Engineer: The target is the IIB subunit of a bacterial fructose-specific phosphotransferase system. The site is a strand and its neighbouring loops and helices, and the binder is a nanobody.

Target: MKKIVAITACPTGIAHTFMAAKALETAGKKLNYDIKVETQGATGIKNKITVQEIADADAVIFAVETKVREEERFKDKIIHKISVKEAIKNAEKAINDALAL

Starting binder: EVQLVESGGGVVQPGGSLRLSCAASGFTFSDYPMYWYRQAAGIERELIAAITPSGVTKYVDSVKGRFTISRDNSENTMYLQMNSLRAEDTGLYYCARGDDPSGSYVSSSDVYSWGQGTLVTVSS

Co-folded model of the target and the binder:
Amino acid sequence: MKKIVAITACPTGIAHTFMAAKALETAGKKLNYDIKVETQGATGIKNKITVQEIADADAVIFAVETKVREEERFKDKIIHKISVKEAIKNAEKAINDALAL
Amino acid sequence: EVQLVESGGGVVQPGGSLRLSCAASGFTFSDYPMYWYRQAAGIERELIAAITPSGVTKYVDSVKGRFTISRDNSENTMYLQMNSLRAEDTGLYYCARGDDPSGSYVSSSDVYSWGQGTLVTVSS
């Protein structure tokens, strides 16, 4: 089973951050993948991805409009980076593109 | 000043091989992710291969199994070994450095610096 980790972060709207996270979670489950989505916002980091989960991940997605906090966790991973809006609009494509890397 | 200089391009027949090099200077090469992009006529540059500072690699599907990206941190040089070349591989090949040493992002907006490109022509 493919394992996917993703971060969503948007400086201007908490709602868009959660919408992107939900879109990615729904798409990952529909595609029968193991997906975990961390959100980063004004109130901090939620559903934080662990170092082990990063090491085990087959794909990493940043759906972000701002710099990711604690991004050094991912320095040895190749990251598919898209906007929050793109993740909301095309979550399945984002997952498939990230896995194709 | 960051400088990236590609070399090794040329004319080759389908099925042939080429090895591209990217000589880097003006930064701590071993700290940064590096990329190969290519640009066919009338098309935007497309990522084809990426390599992290520690040597983890990824490829787009169209080149998997045919191309190998590598780096030699002691020589400040990145390479692209291209085998089983096809006409569709024709284009200008760019070396690129990532903007952020903390992550290896696949997005052209995260490229800090580009080389001038080296031309690969695959013709029958």

Analyst: All structures and binding changes here are computed, not measured. Numbering runs sequentially along each chain, without an antibody scheme.

In the starting design, our first reference, the binder's CDR3 loop pairs its backbone with target Ile79, while its Tyr105 rests against target Phe62, Ile79 and Lys81. CDR2 reaches target Asp76 and Ile78.

Engineer: Would a binder variant with alanine 50 to lysine and serine 107 to glutamate be preferred?

Analyst: No, the reference is predicted to bind better. Ala50 in CDR2 only grazes target Ile78, as Ser107 in CDR3 does target Lys81. Long, charged replacements may fit poorly, but the variant cannot be placed reliably.

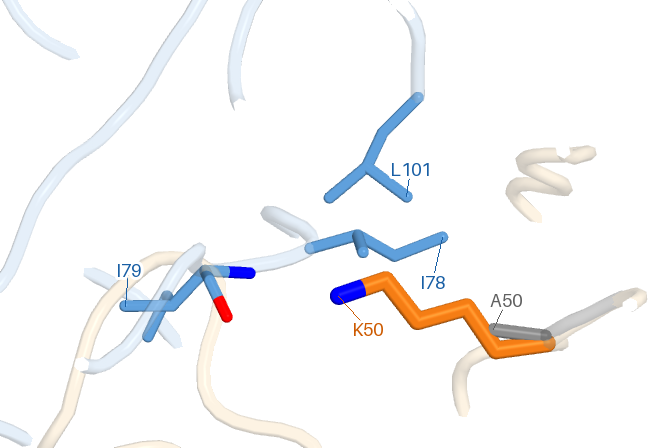
Alanine 50 to lysine, overlaid on the earlier pose near target Ile78, Ile79 and Leu101, with the old side chain gray, the new orange and target residues blue. Dashes in these pictures mark polar contacts in a single prediction; the text goes by what most predictions agree on, which may be fewer bonds.

Engineer: Assess whether aspartate 99 to arginine, aspartate 100 to glutamate, serine 102 to glycine and valine 106 to threonine damage binding.

Analyst: They do; predicted binding suffers. These CDR3 edits put at risk Asp100's salt bridge to target Lys67, Ser102's hydrogen bond to target Glu71 and Val106's packing against target Ile79 and Leu101. The new pose is too uncertain to show which matters.

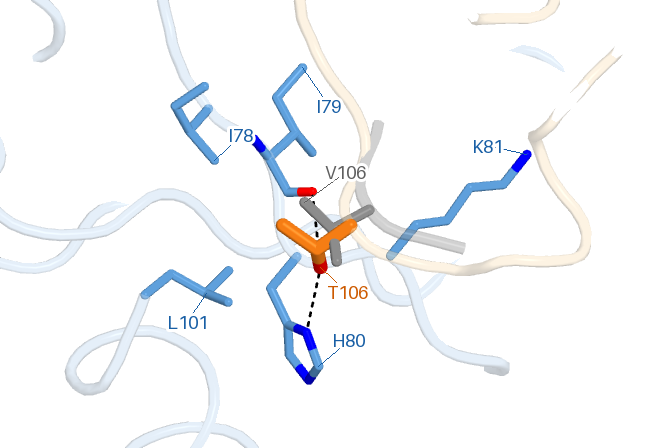
Valine 106 to threonine, near target Ile79, His80 and Leu101.

Engineer: Do serine 54 to glycine and serine 104 to alanine reduce the binder's hold?

Analyst: No, the modelled hold becomes firmer, and this becomes the reference. In CDR2, Gly54 bonds to target Asp76 through its backbone, so the serine hydroxyl seems dispensable. Ala104 loses serine's packing against target Ile78, but its backbone now bonds to target Lys77 as well as Ile79. Closer strand pairing may help, though neither edit is isolated.

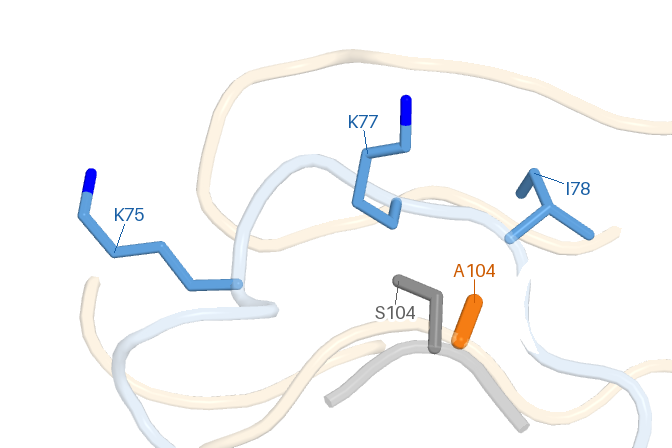
Serine 104 to alanine, near target Lys75, Lys77 and Ile78.

Engineer: Are valine 56 to threonine and glycine 103 to arginine likely to make it stickier?

Analyst: No, it is predicted to be less sticky. Position 56 trades packing against target Ile78 for hydrogen bonds to Asp76. Position 103 trades a backbone bond to target Phe74 for a salt bridge with Glu71 and contact with Ile79. The binder shifts and its Asp100 loses target Lys67, so the gains may not cover the losses.

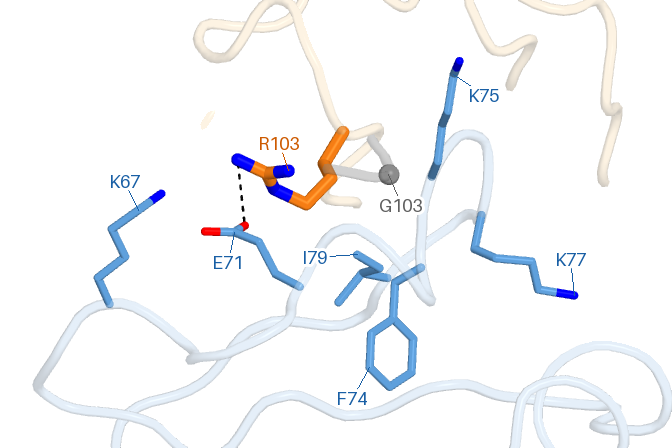
Glycine 103 to arginine, near target Lys67, Glu71, Phe74 and Ile79.

Engineer: Would proline 101 to tyrosine and serine 107 to tyrosine be worth keeping?

Analyst: No, predicted binding declines sharply, leaving no dependable pose. Binder Pro101 only brushes the target, but Ser107 hydrogen-bonds to target His80 and the Lys81 backbone. A bulky ring probably cannot reproduce those close bonds.

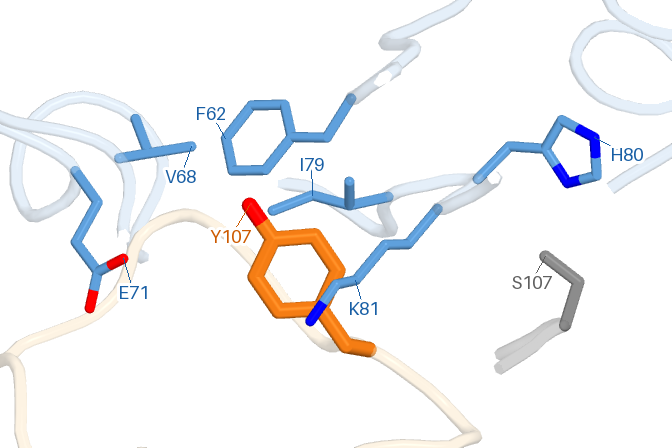
Serine 107 to tyrosine, overlaid on the earlier pose near target His80 and Lys81.

Engineer: Would valine 56 to asparagine, proline 101 to glutamine, serine 107 to aspartate and serine 108 to threonine be preferred?

Analyst: No, the prediction favors the reference. Asn56 exchanges packing against target Ile78 for a bond to the Asp76 backbone, and Gln101 stays marginal. Asp107 loses serine's hydrogen bonds, while Thr108 lets go of target Lys81. Those losses plausibly add up.

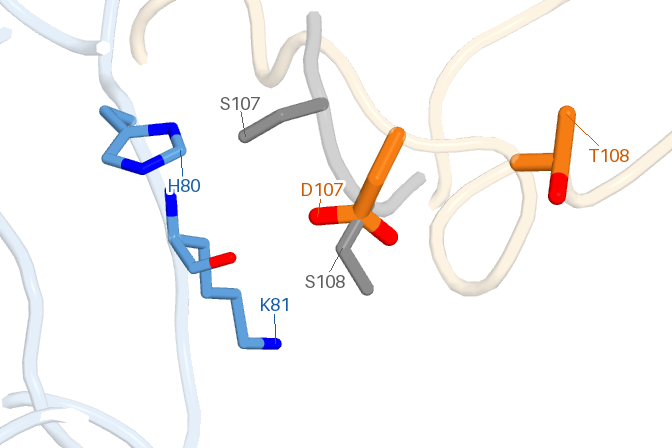
Serine 107 to aspartate and serine 108 to threonine, near target His80 and Lys81.

Engineer: Assess whether lysine 58 to serine, aspartate 100 to asparagine, alanine 104 to isoleucine and tyrosine 105 to tryptophan damage binding.

Analyst: They do; computed binding suffers badly, and no clear pose emerges. The edits remove the charge facing target Lys67 and the long CDR2 side chain lying across target Ile78 and Leu101. They also enlarge two residues at the paired strand, which may crowd it.

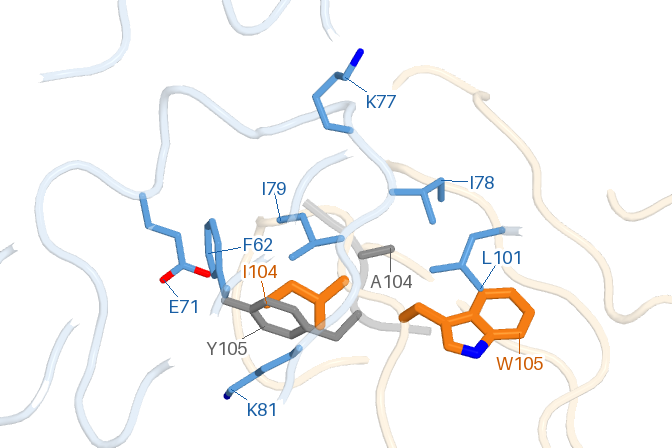
Tyrosine 105 to tryptophan and alanine 104 to isoleucine, near target Phe62, Ile78 and Ile79.

Engineer: Do glycine 54 to serine, lysine 58 to arginine, serine 102 to glycine and alanine 104 to serine reduce the hold?

Analyst: Yes, the predicted hold is greatly reduced. This undoes the earlier helpful pair, removes the side chain touching target Glu71 and puts a broader one by target Ile78. With the pose unresolved, blame cannot be divided.

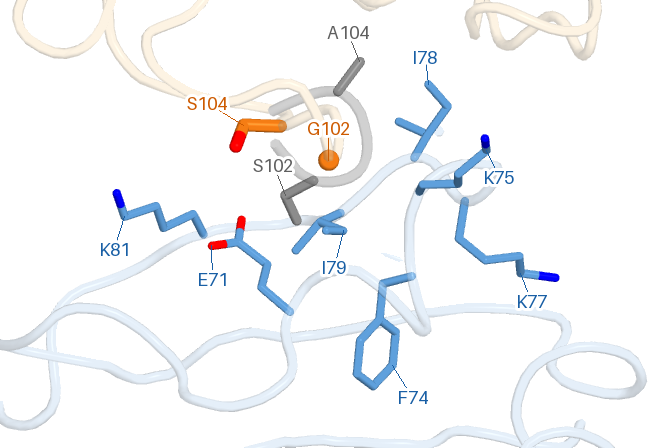
Serine 102 to glycine and alanine 104 to serine, near target Glu71, Lys77 and Ile79.

Engineer: Are glycine 103 to arginine and valine 111 to isoleucine likely to make it stickier?

Analyst: No, it is expected to be less sticky. Arg103 again bridges to target Glu71, but binder Pro53, Val56 and Asp100 lose contacts with target Lys75, Ile78 and Lys67, respectively. Position 111 makes no lasting contact either way. Accommodating arginine in this loop seems to carry a cost.

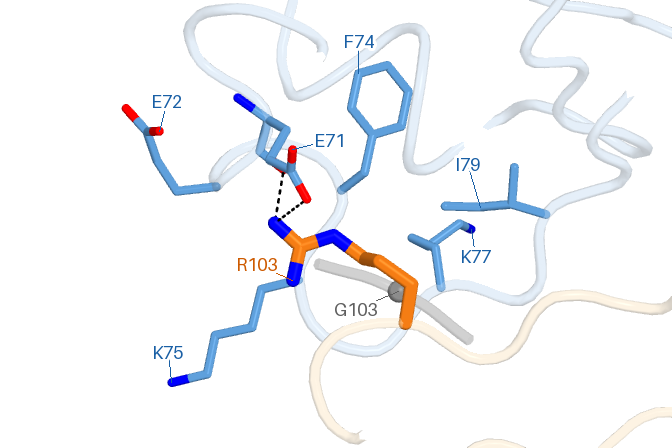
Glycine 103 to arginine, near target Glu71, Phe74 and Ile79.

Engineer: Would glycine 103 to valine and alanine 104 to serine be worth keeping?

Analyst: No, modelled binding declines. The original pair makes backbone bonds to target Phe74, Lys77 and Ile79. Branched valine allows fewer backbone shapes than glycine and might strain that pairing, although there is no trustworthy pose to check.

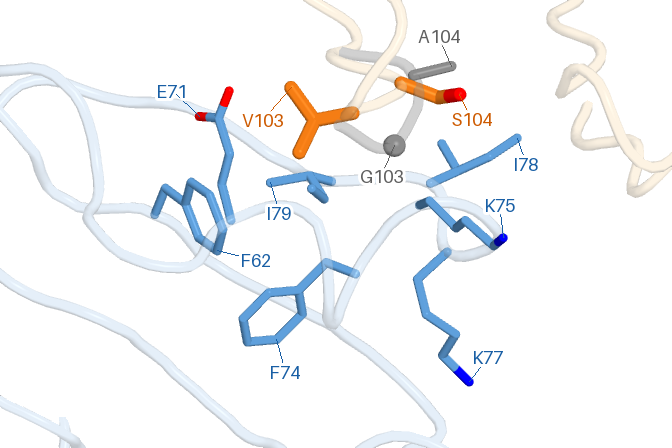
Glycine 103 to valine and alanine 104 to serine, near target Phe74, Lys77 and Ile79.

Engineer: Would serine 102 to glycine, glycine 103 to arginine, valine 106 to threonine and valine 111 to isoleucine be preferred?

Analyst: Yes, this variant is predicted to bind better and becomes the reference. Gly102 leaves target Glu71 for a backbone bond with Asp76. Arg103 takes up target Glu71 in a salt bridge and lies against Phe74 and Ile79. Thr106, similar in shape to valine, keeps target Leu101 and adds a hydrogen bond to His80. Binder Asp100 disengages, and Ile111 makes no lasting contact.

The edits at 103 and 111 lose as a pair, so Gly102, Thr106 or both make the difference. Perhaps glycine frees the loop to seat arginine.

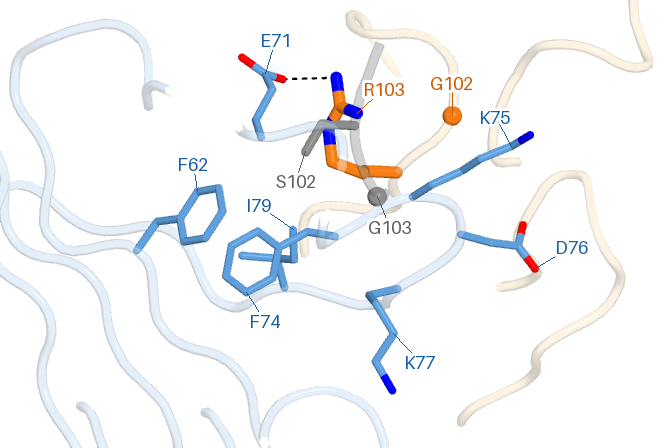
Glycine 103 to arginine and serine 102 to glycine, near target Glu71, Phe74 and Asp76.

Engineer: Assess whether alanine 50 to tryptophan and tyrosine 105 to leucine damage binding.

Analyst: They do; predicted binding falls steeply, with no settled pose. Leucine probably cannot span target Phe62, Ile79 and Lys81 as the tyrosine ring does, and tryptophan may be too large beside target Ile78.

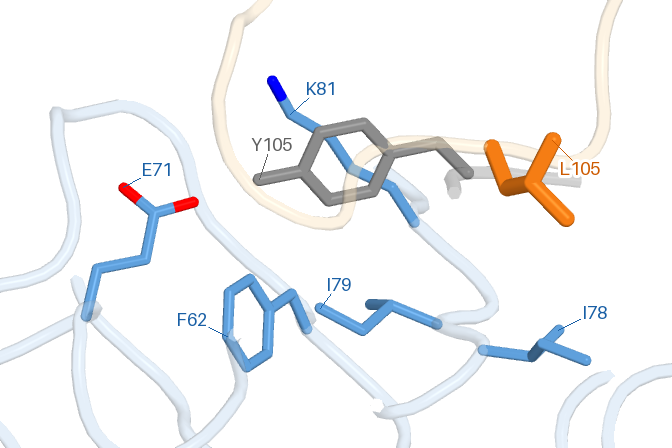
Tyrosine 105 to leucine, near target Phe62, Ile79 and Lys81.

Engineer: Do alanine 104 to aspartate and tyrosine 105 to methionine reduce the hold?

Analyst: Yes, the computed hold is far weaker. Ala104 sits against target Ile78 in the reference, a nonpolar spot ill suited to a charge, and methionine lacks tyrosine's flat ring. Either could be responsible, as the new contacts are unknown.

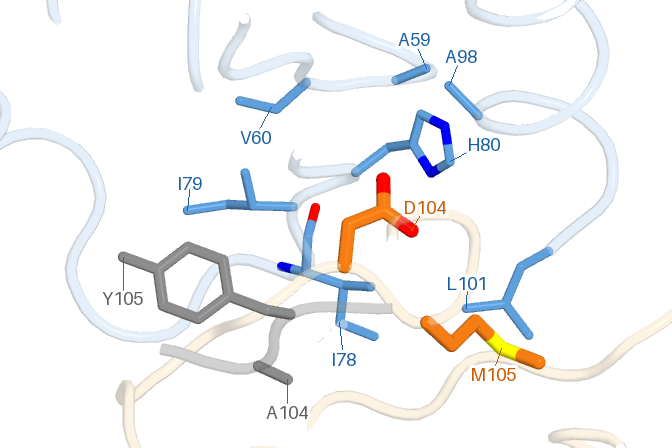
Alanine 104 to aspartate and tyrosine 105 to methionine, overlaid on the earlier pose near target Ile78, Ile79 and His80.

Engineer: Are valine 56 to leucine and tyrosine 59 to arginine likely to make it stickier?

Analyst: No, it is predicted to be less sticky. Leu56 meets target Ile78 more fully than valine, and position 59 skims target Ala100 and Leu101 either way. The contacts do not explain the decline.

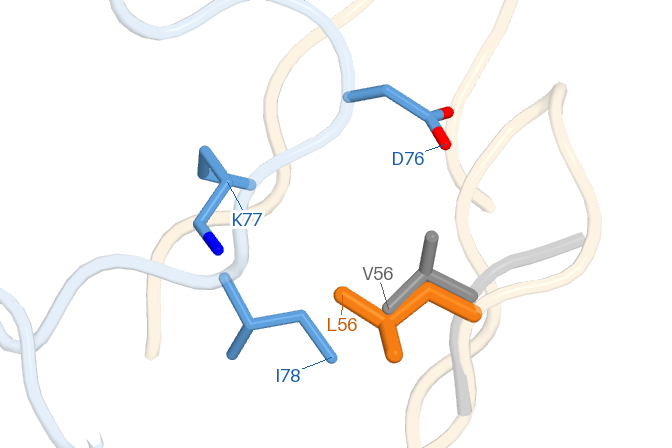
Valine 56 to leucine, near target Asp76, Lys77 and Ile78.

Engineer: Would lysine 58 to phenylalanine and arginine 103 to phenylalanine be worth keeping?

Analyst: No, predicted binding declines heavily. Binder Lys58 hydrogen-bonds to the backbone of target Asp58, Ala98 and Leu101, while Arg103 pairs with target Glu71. Both combine a greasy stem with a charged tip. Phenylalanine offers only the greasy part, a plausible cause despite the uncertain pose.

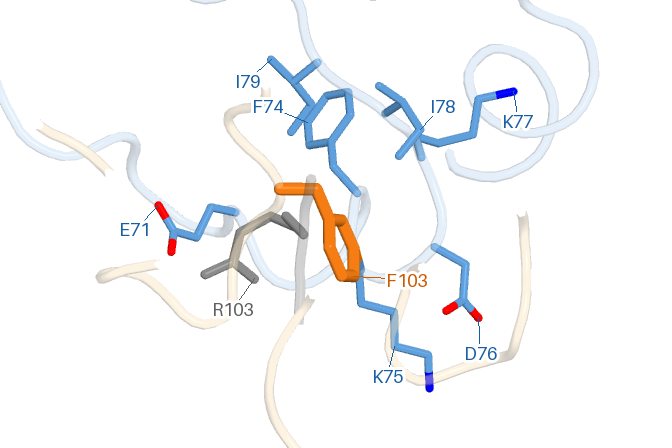
Arginine 103 to phenylalanine, near target Glu71, Phe74 and Ile79.

Engineer: Would proline 53 to lysine and arginine 103 to asparagine be preferred?

Analyst: No, the reference is modelled to bind far better. Asparagine lacks arginine's charge and reach toward target Glu71. Pro53 hardly meets target Asp76, but may brace CDR2. Without a reliable placement, both explanations are tentative.

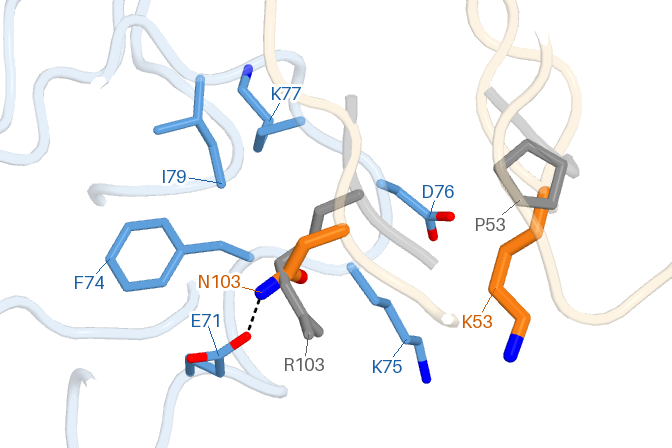
Arginine 103 to asparagine and proline 53 to lysine, near target Glu71, Lys75 and Asp76.

Engineer: Assess whether lysine 58 to leucine and alanine 104 to isoleucine damage binding.

Analyst: They do; predicted binding suffers severely, and the pose is unclear. Leucine cannot make lysine's bonds to the target backbone, and isoleucine may push the binder's backbone away from target Lys77 and Ile79.

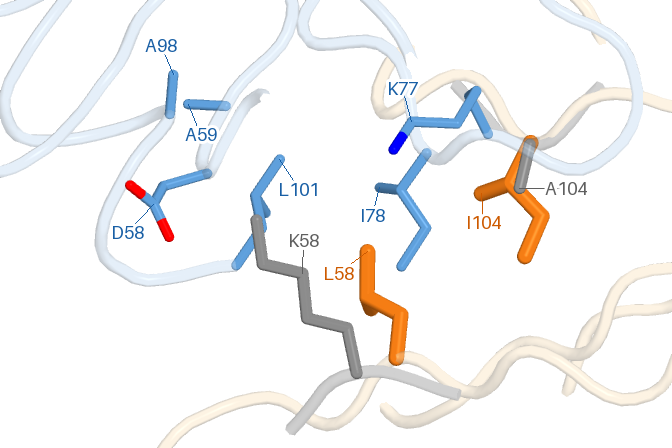
Lysine 58 to leucine and alanine 104 to isoleucine, near target Asp58, Ile78 and Leu101.

Engineer: Do aspartate 99 to arginine and aspartate 100 to glutamate reduce the hold?

Analyst: No, the predicted hold becomes firmer, making this the reference. Neither position touches the target consistently before or after, so contacts offer no explanation. Both edits also appear in an earlier losing variant, built on a design whose Asp100 still pairs with target Lys67, so context may matter.

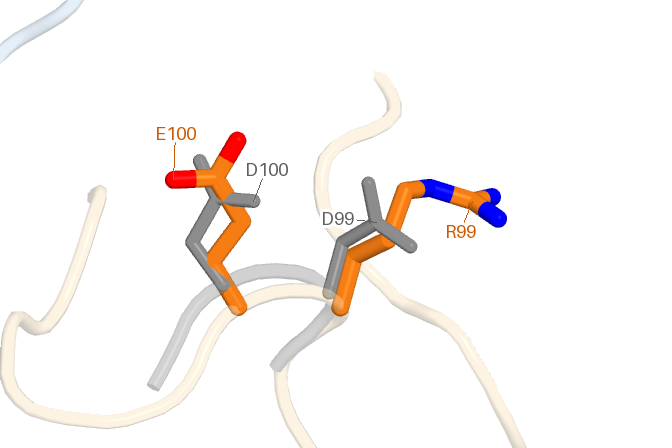
Aspartate 99 to arginine and aspartate 100 to glutamate, with no target residue close enough to draw.

Engineer: Are glycine 54 to serine, arginine 103 to glycine, alanine 104 to serine and threonine 106 to valine likely to make it stickier?

Analyst: No, it is expected to be far less sticky, with no convincing pose. Restoring these starting residues removes the groups that bond to target Glu71 and His80, and may loosen the backbone pairing with target Lys77.

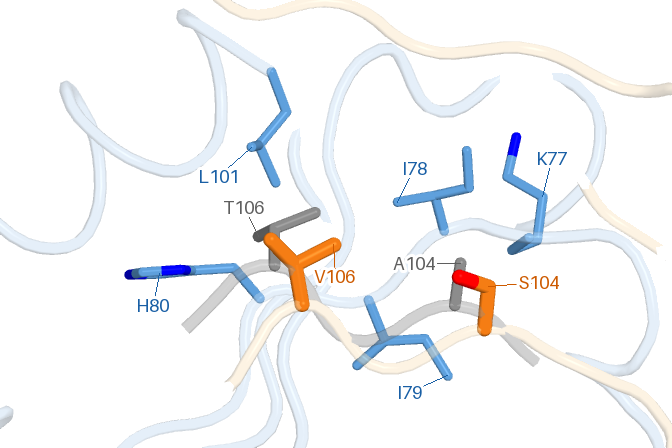
Threonine 106 to valine and alanine 104 to serine, near target Lys77, Ile79 and His80.

Engineer: Which design is best overall?

Analyst: The one carrying Gly54, Arg99, Glu100, Gly102, Arg103, Ala104, Thr106 and Ile111. It is predicted to bind far better than the start, with moderate confidence in its interface.

Final binder: EVQLVESGGGVVQPGGSLRLSCAASGFTFSDYPMYWYRQAAGIERELIAAITPGGVTKYVDSVKGRFTISRDNSENTMYLQMNSLRAEDTGLYYCARGREPGRAYTSSSDIYSWGQGTLVTVSS

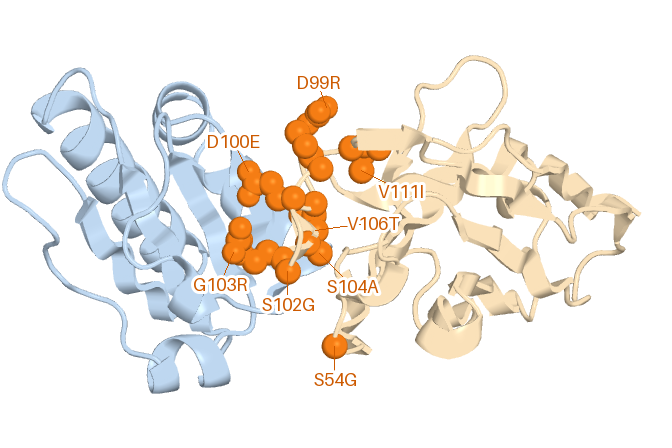
The final complex, with the target pale blue, the binder pale orange and side chains that differ from the start as orange spheres.

Engineer: What does this target want from a binder?

Analyst: The predictions favor a CDR3 backbone paired with target Asp76, Lys77 and Ile79. Along it, they favor flexible Gly102 together with long, positive Arg103 for target Glu71, small Ala104 against target Ile78, aromatic Tyr105 over target Phe62, and Thr106 offering a hydroxyl to target His80. Binder Asp110 adds a salt bridge to target Lys81.

In CDR2, they favor Thr52 and Gly54 bonding to target Asp76, valine at 56, and Lys58 reaching across target Ile78 and Leu101 to the backbone beyond.

They disfavor bulk or charge at binder positions 50, 104 and 107, replacing Tyr105, and removing the charged tips of Lys58 and Arg103. Every variant combines edits, so these preferences are best supported as a set.